# Mutating a minibinder against an NDP kinase-like protein

The target is a nucleoside diphosphate kinase-like domain-containing protein from Actinomycetes.

Target sequence: MATLDWSTLTRSQTKRDLYARETYFREGLCDAEEALGAGGLATVLRDTALLMVKPDGLAAGKLPPVLEYLTEHGFTPVAVREFRFQPFHWRELWRYQLTSATLDRLAVNESLLGAGPALFLLLRGEPGHELPGTVRLSTLKGSATLEAQKPGTLRSLLGQPNRVLSYVHVADEPADLLRELGLLFDVPARRALLDSLACGALTAQDKDALDQALERFAAPTRSLASADALSRVAESVAAAAPGPAAESARHALQRMERGERIGWRAFLADLDAAGACPERWDLAVLGTYFIVYDEPGHPKVLANPEPESWKSDAGF

Starting binder: MSDDDDFDSPESERDREDDADDDGGSSSGDPSTPEEEARRERRRSRARMRKVYGPIYEKIRAALRRRR

Predicted complex (target, then binder):
């Protein structure tokens, strides 16, 4: 515990207890201290935020409106990198939230998060705000749960189609930013990002990465509409060999057309047995609409962030 | 989180903007309407984006116009 002031990193005792023992957080903190200096770490970290435009966000052409929103709310990119999820990345990134997920939800994640690149951003927020940059951006990001989205939040403005296709990820608190740097990047890459943060402006490499991302992803490259994915997957099933698996897959598609949720892993098994080969992207998108997301009786380990805990003396 | 899967989560309506130089507009001392305040804020936002992104801004701006 020593000299670290955890109240500047998280207002969750559970998060503190978990992260203090994690190699991800410990390595992220160590490298941040080396890059920023002990005196600079607290100041810089407080104003820093982390946002990733996920593969669905890039594919839907959401990068330009994300960049506009960030600028409108006082966030400036100071590092930019293309990122590709490996299977363990998303499992560890959301380790303490995915405890509530169904196995079908995990199967959809497997297909979706590796289907294309993401864009990782470190951001500088305006100094002097009452909230840390992470906490402020997490509030501005808004809920993935459509019924809970507040007007004017980023996800509301982007037109999020369902709970899984949420377009962006942000670190919720300063502790999460450090943990995620330690998790997502090896030592050389993490240190380069922290050096860019210390400089406080985009490098030529960062500008090239952003320019390339805009060249590829400023406009939609894939449909995220359930009807389009359903139509293309149905074509693959219709082209497959007749038999019990193809019939079962067809029945599942008919249920999806009626808005029903289906057993996703069983559907995937039927597709495989029938020899149907839909495009990975269409299959991933379809799965996001028609599964049960939450496993009854399996709570998240970490609660949602509570921005009010960061506002001084307002709590009674 | 119920609303915070991390996949998680919260969305937009775009404002119409023109490319004309409109800096002469509402610089008088009169109280401004909500629409005039929004338009002035959009101009400031565009200026900030040009400052942050430099030449890359034209790609961003072109893409934003196409979304209208």
């Amino acid at each position: 515990m020593a000299t670290l002031d955890w109240s500047t990193l998280t207002r969750s005792q559970t998060k503190r207890d978990l992260y203090a023992r994690e190699t991800y957080f410990r390595e992220g903190l160590c490298d941040a201290e080396e890059a920023l200096g002990a005196g600079g770490l607290a100041t810089v970290l407080r104003d820093t935020a982390l946002l990733m435009v996920k593969p669905d966000g890039l594919a839907a052409g959401k990068l330009p409106p994300v960049l506009e929103y960030l600028t409108e709310h006082g966030f400036t990119p100071v590092a930019v990198r293309e990122f590709r999820f490996q299977p363990f990345h998303w499992r560890e990134l959301w380790r303490y939230q995915l405890t509530s997920a169904t196995l079908d939800r995990l199967a959809v994640n497997e297909s979706l998060l590796g289907a294309g690149p993401a864009l990782f951003l470190l951001l500088r927020g305006e100094p002097g705000h009452e909230l840390p940059g992470t906490v402020r951006l997490s509030t501005l990001k808004g809920s993935a749960t459509l019924e809970a989205q507040k007007p004017g939040t980023l996800r509301s403005l982007l037109g999020q189609p369902n709970r899984v296709l949420s377009y962006v990820h942000v670190a919720d608190e300063p502790a999460d930013l450090l943990r995620e740097l330690g998790l997502l990047f090896d030592v050389p890459a993490r240190r380069a990002l922290l050096d860019s943060l210390a400089c406080g402006a985009l490098t030529a490499q960062d500008k090239d990465a952003l320019d390339q991302a805009l060249e590829r992803f400023a406009a939609p490259t894939r449909s995220l509409a359930s009807a389009d994915a359903l139509s293309r997957v149905a074509e693959s099933v219709a082209a497959a060999a007749p038999g019990p698996a193809a019939e079962s897959a067809r029945h599942a598609l008919q249920r999806m057309e009626r808005g029903e949720r289906i057993g996703w892993r069983a559907f995937l098994a039927d597709l495989d047995a029938a020899g149907a080969c839909p495009e990975r992207w269409d299959l991933a998108v379809l799965g996001t609409y028609f599964i049960v997301y939450d496993e009854p009786g399996h709570p998240k380990v970490l609660a949602n962030p509570e921005p009010e805990s960061w506002k001084s003396d307002a709590g009674f | 989180m119920s609303d915070d899967d991390d996949f998680d989560s919260p969305e937009s309506e775009r404002d119409r903007e023109d490319d004309a130089d409109d800096d002469g507009g509402s610089s008088s001392g009169d109280p401004s309407t909500p629409e005039e305040e929004a338009r002035r804020e959009r101009r400031r936002s565009r200026a900030r984006m040009r400052k942050v992104y430099g030449p890359i801004y034209e790609k961003i701006r072109a893409a934003l116009r196409r979304r209208r």

All structures and binding outcomes here come from a predictive model, not from measurement.

1. How does the binder fare with Val52→Met + Ile56→Leu + Leu64→Lys? This candidate is predicted to diminish binding sharply, so the starting design remains the reference, the best design so far. Originally, Val52 rests on target Thr76, Ile56 on target Lys207 and Leu210, and Leu64 on target Pro64, Pro65 and Glu68. The candidate cannot be placed reliably, perhaps because charged lysine suits those nonpolar prolines poorly.

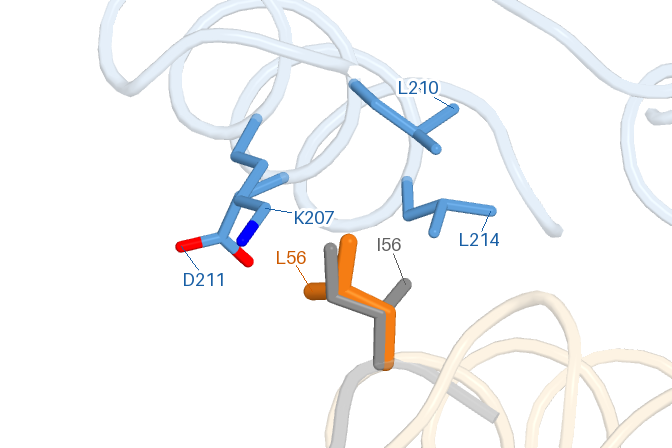
Ile56→Leu near target Lys207, Leu210 and Asp211, with the old side chain gray, the new one orange and target residues blue. Only one of the repeated predictions is pictured each time, with dashes for its possible hydrogen bonds; the discussion ignores those that don't recur across predictions.

2. What follows from Glu11→Arg + Val52→Trp? The pair is predicted to diminish binding. Binder position 11 has no lasting contact either way, while tryptophan still meets target Thr76. The binder shifts, possibly to accommodate the bulky ring.

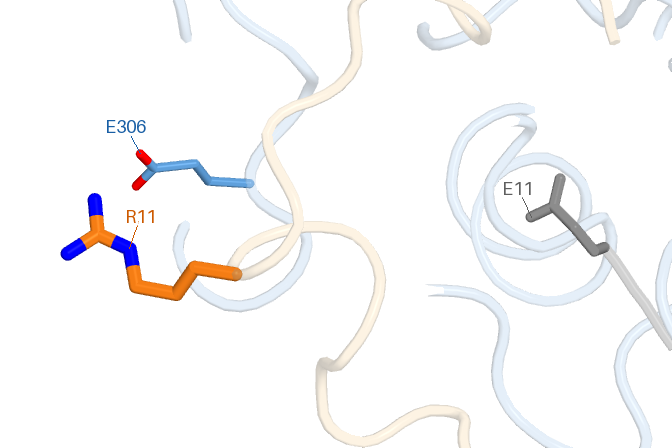
Glu11→Arg near target Glu306, with the old binder overlaid on the new pose.

3. What does Pro10→Gln + Ser45→Ala + Lys59→Glu do? Predicted binding diminishes greatly, and no dependable complex emerges. Binder Pro10 has no stable partner and Ser45 only grazes target Glu72, but Lys59 forms salt bridges with target Asp211 and Glu215 and lies against Leu214. Glutamate would probably repel those acids.

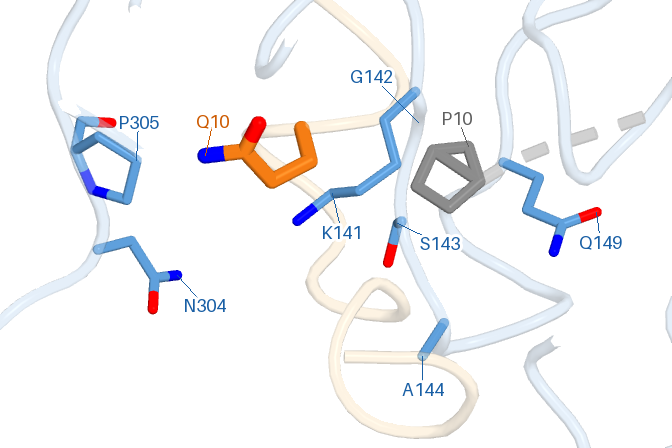
Pro10→Gln, overlaid on the reference pose, near target Ser143, Ala144 and Gln149.

4. And Phe7→Asp + Asp8→His + Ala63→Leu? These mutations are predicted to diminish binding severely, leaving the binder's placement uncertain. Neither loop residue holds the target steadily in the reference, whereas Ala63 nestles against target Pro64 and Ala218. Leucine may be too large there.

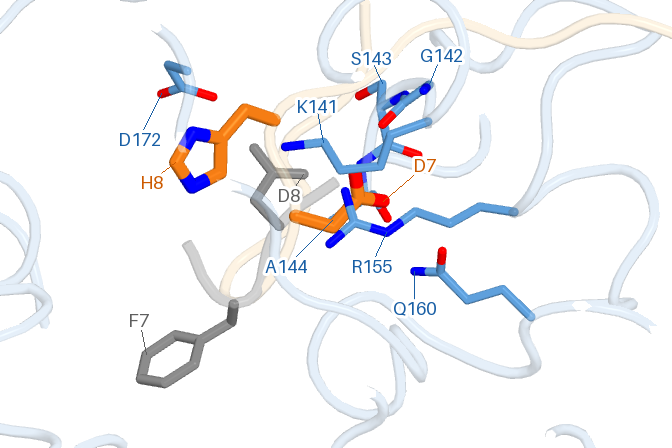
Phe7→Asp + Asp8→His, overlaid on the reference pose, near target Lys141, Ser143 and Arg155.

5. How does Ser9→Glu + Ser12→Thr + Glu13→Pro compare? Predicted binding is essentially unchanged, and the reference stays. The binder shifts, but these loop positions make no consistent contact before or after, which may explain their tolerance.

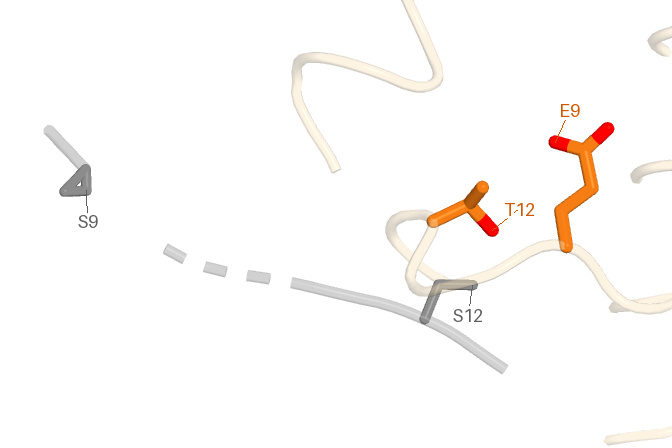
Ser9→Glu + Ser12→Thr, with the old binder overlaid on the new pose and no target residue close enough to draw.

6. What comes of Met1→Thr + Ser12→Leu + Lys59→Arg? The set is predicted to diminish binding greatly, with no convincing bound arrangement. Of the replaced residues, only Lys59 engages the target steadily. Arginine retains its charge, so lysine's shape may matter beside target Asp211 and Glu215, although the loop mutations could also be responsible.

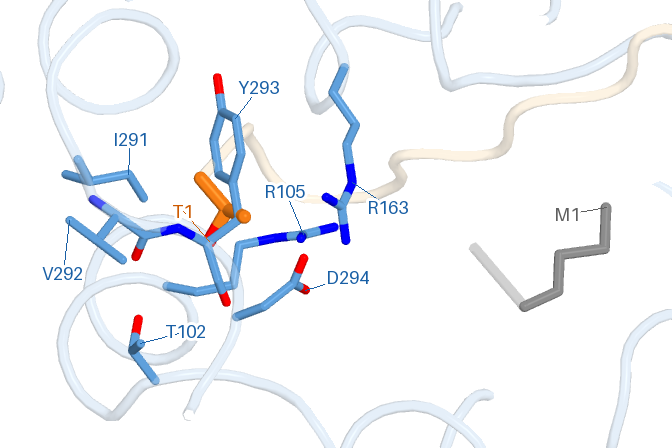
Met1→Thr, overlaid on the reference pose, near target Arg105, Arg163 and Tyr293.

7. What is the effect of Val52→Ile + Ile56→Leu? Together they are predicted to boost binding, and both carry forward in the new reference. Ile52 keeps the contact with target Thr76 while adding a carbon. Leu56 stays on target Leu210 and exchanges Lys207 for Asp211 as the binder shifts. Modest nonpolar reshaping plausibly improves the fit, though neither mutation is tested alone. Candidate 1 also carried Leu56, which suggests its loss came from Met52 or Lys64.

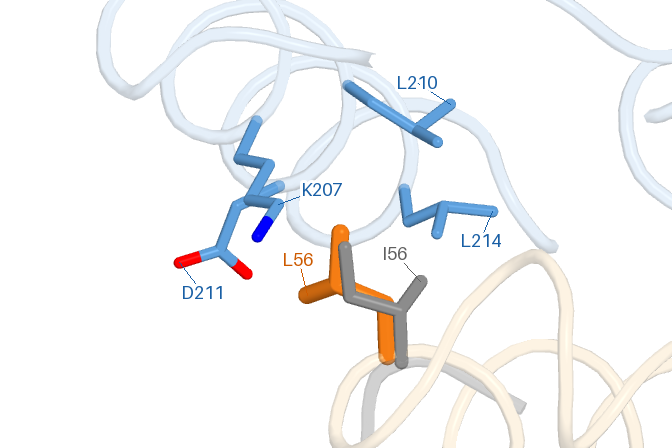
Ile56→Leu among target Lys207, Leu210, Asp211 and Leu214.

8. Where does Ile60→Lys + Leu64→Tyr lead? Modelled binding diminishes steeply, and the binder finds no clear seat. Ile60 normally sits against target Pro64, Leu67 and Leu214, a hydrophobic patch where burying a charge is probably costly. Tyrosine may also crowd the target prolines beside Leu64.

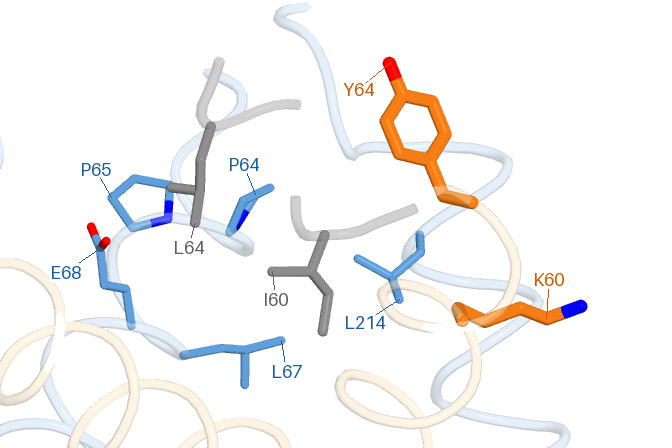
Ile60→Lys + Leu64→Tyr, overlaid on the reference pose, near target Pro64, Pro65, Leu67 and Leu214.

9. What about Lys59→Tyr + Arg68→Leu? This pair is predicted to diminish binding heavily and yields no trustworthy complex. Binder Arg68 merely brushes target Glu68, so the likelier cause is that neutral tyrosine cannot replace the salt bridges to target Asp211 and Glu215.

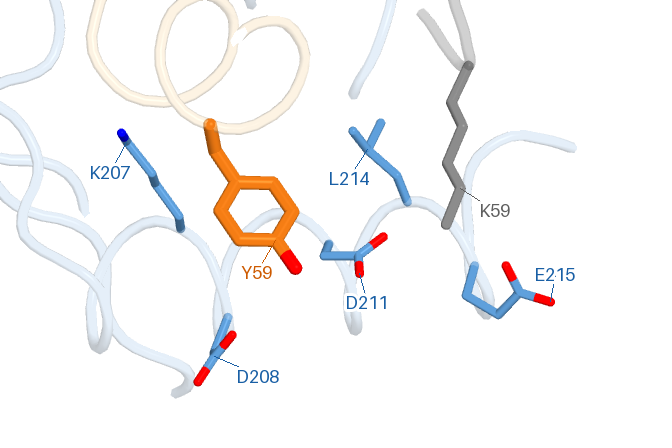
Lys59→Tyr, overlaid on the reference pose, near target Asp211, Leu214 and Glu215.

10. How does the binder respond to Ile60→Glu + Leu64→Glu? Its predicted binding diminishes drastically, and its position is unresolved. Carboxylates replace the hydrocarbon that covered target Pro64, Pro65, Leu67 and Leu214. They would probably resist leaving water for this surface, and the one at binder position 64 might repel target Glu68.

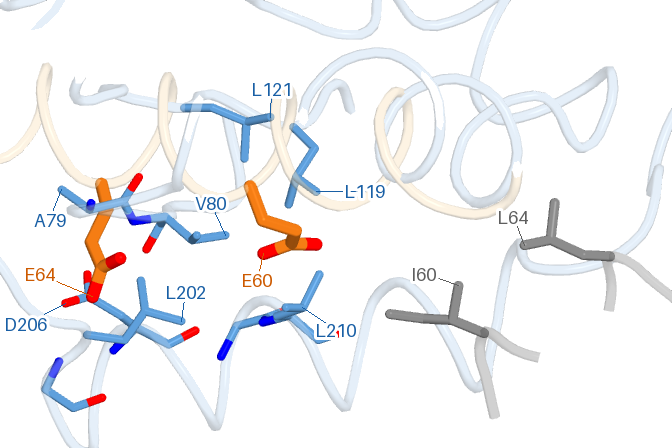
Ile60→Glu + Leu64→Glu, overlaid on the reference pose, with target Val80, Leu202, Asp206 and Leu210.

11. What happens with Leu64→Ile + Arg68→Asn? Binding is predicted to stay about level, so neither mutation is kept. In a shifted pose, isoleucine retains target Pro64 and Glu68 but loses Pro65, and Asn68 gives up arginine's faint touch on target Glu68. A similarly sized hydrophobic residue seems acceptable at binder position 64.

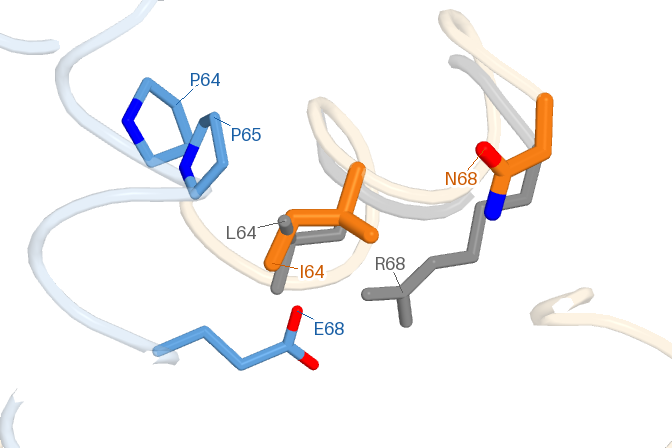
Leu64→Ile + Arg68→Asn beside target Pro64, Pro65 and Glu68.

12. How does Lys59→His + Ile60→Met turn out? It is predicted to diminish binding sharply, without a reliable placement. Histidine is shorter than lysine and mostly neutral, so it probably pairs poorly with target Asp211 and Glu215. Flexible methionine may also fit target Pro64, Leu67 and Leu214 less snugly than branched isoleucine.

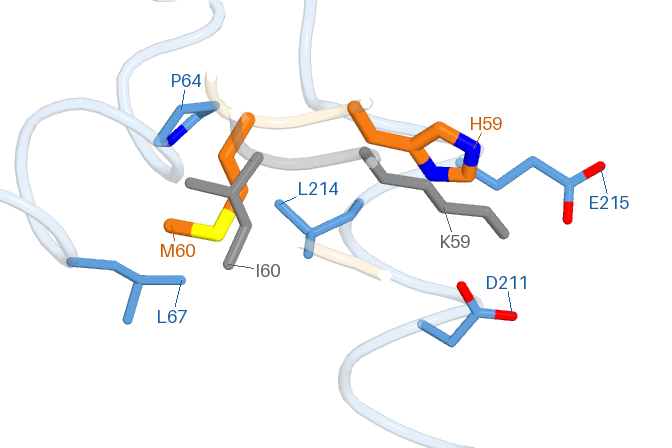
Lys59→His + Ile60→Met near target Pro64, Leu67, Asp211, Leu214 and Glu215.

13. What results from Met49→Gln + Tyr53→Ile? Computed binding diminishes greatly, and the new contacts cannot be established. In the reference, Met49 lies across target Leu67, Glu68 and Thr71, and Tyr53 spans target Leu67, Pro77 and Leu210. A polar amide and the loss of the aromatic ring would plausibly weaken this packing.

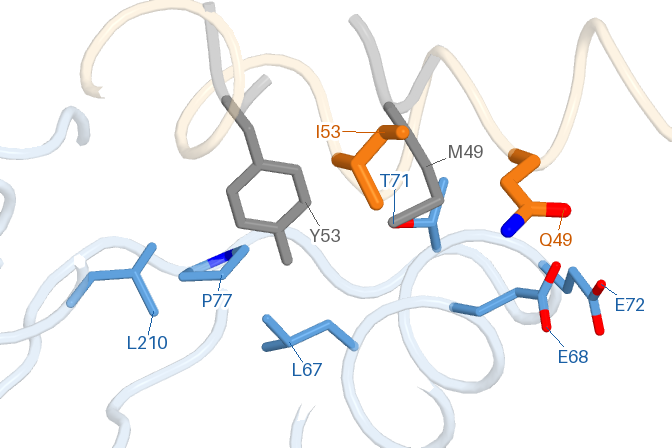
Met49→Gln + Tyr53→Ile, overlaid on the reference pose, near target Leu67, Thr71, Pro77 and Leu210.

14. And Arg48→Ala + Leu64→Asn + Arg68→Tyr? The combination is predicted to diminish binding, and the binder sits differently. Ala48 still skims target Thr71 but no longer Glu72, while Tyr68 has no stable partner. Asn64 remains against target Pro64 and Pro65 and gains hydrogen bonds to the target's Pro64 backbone and Glu68. Those bonds may not repay the cost of taking an amide out of water.

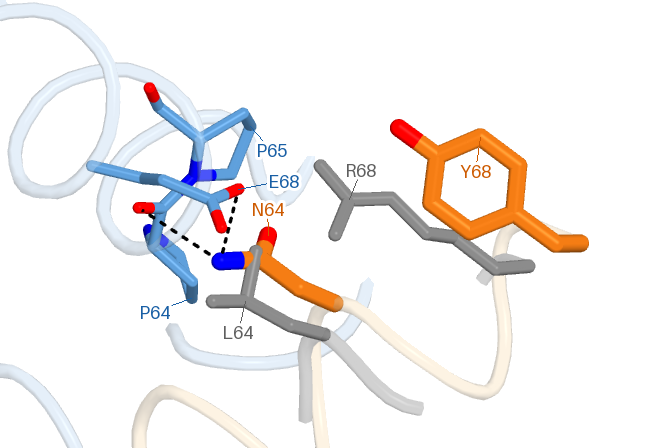
Leu64→Asn + Arg68→Tyr beside target Pro64, Pro65 and Glu68.

15. What does Met49→Asn + Tyr53→Thr + Leu64→Val bring? Predicted binding diminishes severely, with the binder in another orientation. Asn49 meets target Glu72 instead of Leu67, Glu68 and Thr71, Thr53 holds none of tyrosine's contacts, and Val64 loses target Pro65. As in candidate 13, the large side chains at binder positions 49 and 53 appear important.

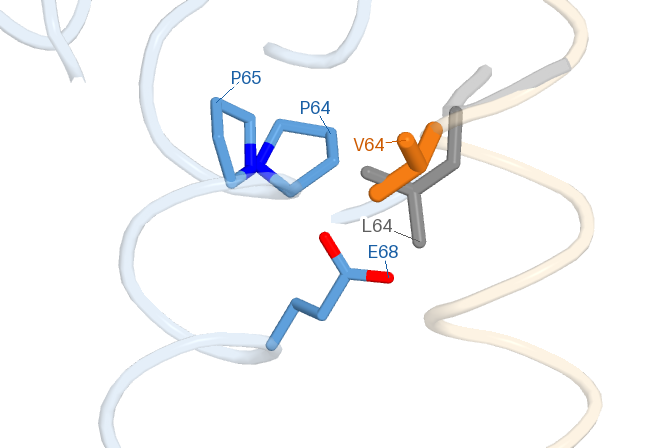
Leu64→Val beside target Pro64, Pro65 and Glu68.

16. How does Met49→Val + Ile52→Val perform? These mutations are predicted to diminish binding greatly, leaving no well-defined complex. Val52 rested on target Thr76 in the starting design, so suspicion falls mainly on Val49. Although nonpolar, it may lack methionine's reach across target Leu67, Glu68 and Thr71.

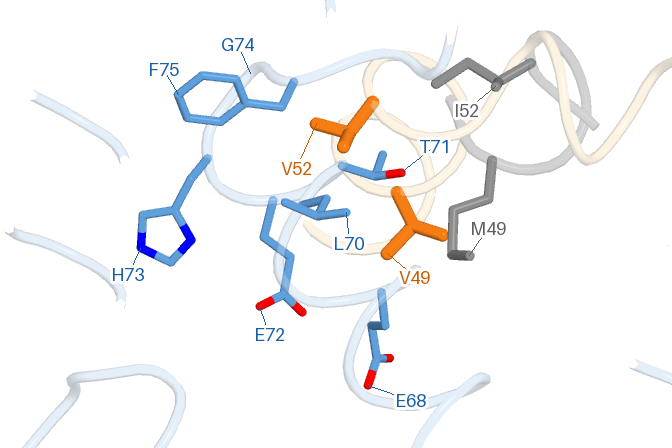
Met49→Val + Ile52→Val, overlaid on the reference pose, near target Glu68, Thr71 and Glu72.

17. What follows from Glu17→Gln + Ser45→Leu + Arg67→Gln? This candidate is predicted to boost binding and becomes the reference. Where Ser45 only grazed target Thr71 and Glu72, leucine settles against them and Glu68. Gln67 keeps the hydrogen bond to the target's Gly61 backbone and adds one to the Ala218 backbone. It gives up target Pro65 but removes a positive charge from beside target Lys62. Binder position 17 has no lasting contact either way. Added packing and reduced repulsion may both help, but their shares cannot be separated.

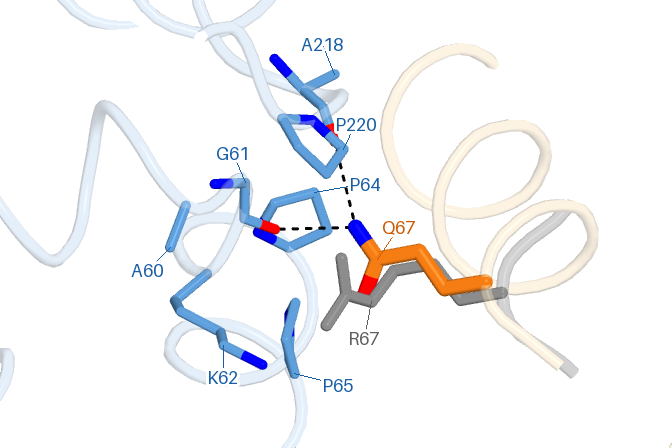
Arg67→Gln near target Gly61, Lys62, Pro65 and Ala218.

Candidate 17 is the best design overall. Its accumulated mutations, Glu17→Gln + Ser45→Leu + Val52→Ile + Ile56→Leu + Arg67→Gln, are predicted to boost binding greatly over the start, and its interface is modelled with confidence.

Final binder: MSDDDDFDSPESERDRQDDADDDGGSSSGDPSTPEEEARRERRRLRARMRKIYGPLYEKIRAALRRQR

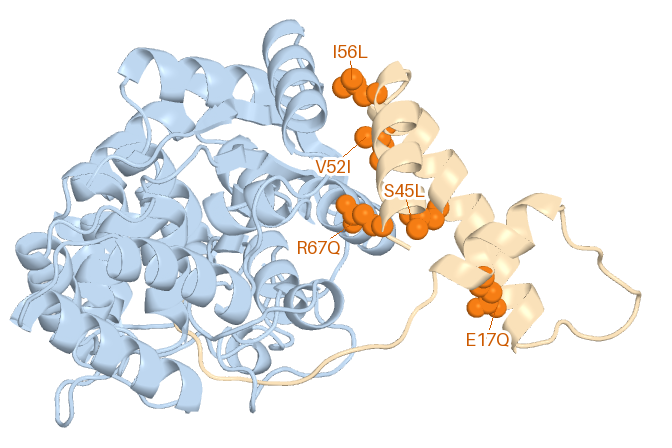
The final complex, with the target pale blue, the binder pale orange and side chains that differ from the start as orange spheres.

The predictions favor two binder helices that lay nonpolar side chains over target Pro64, Leu67, Thr71, Leu210 and Leu214 and their neighbors. One helix supplies Leu45, long Met49, medium-sized Ile52 and aromatic Tyr53. The other supplies Leu56, branched Ile60, small Ala63 and leucine or isoleucine at 64. Beside this core, the favored polar residues are Lys59, paired with target Asp211 and Glu215, and neutral Gln67, bonded to the target backbone. In the final model, binder residues 5 to 9 also form backbone hydrogen bonds around target Ser143, Gln149 and Ser156, though no candidate isolates their value.

The predictions disfavor replacing binder Lys59, even with arginine, putting charge at 60 or 64, adding much bulk at 52 or 63, and making 49 or 53 smaller or more polar. Because every candidate combines mutations, each of these preferences remains an inference.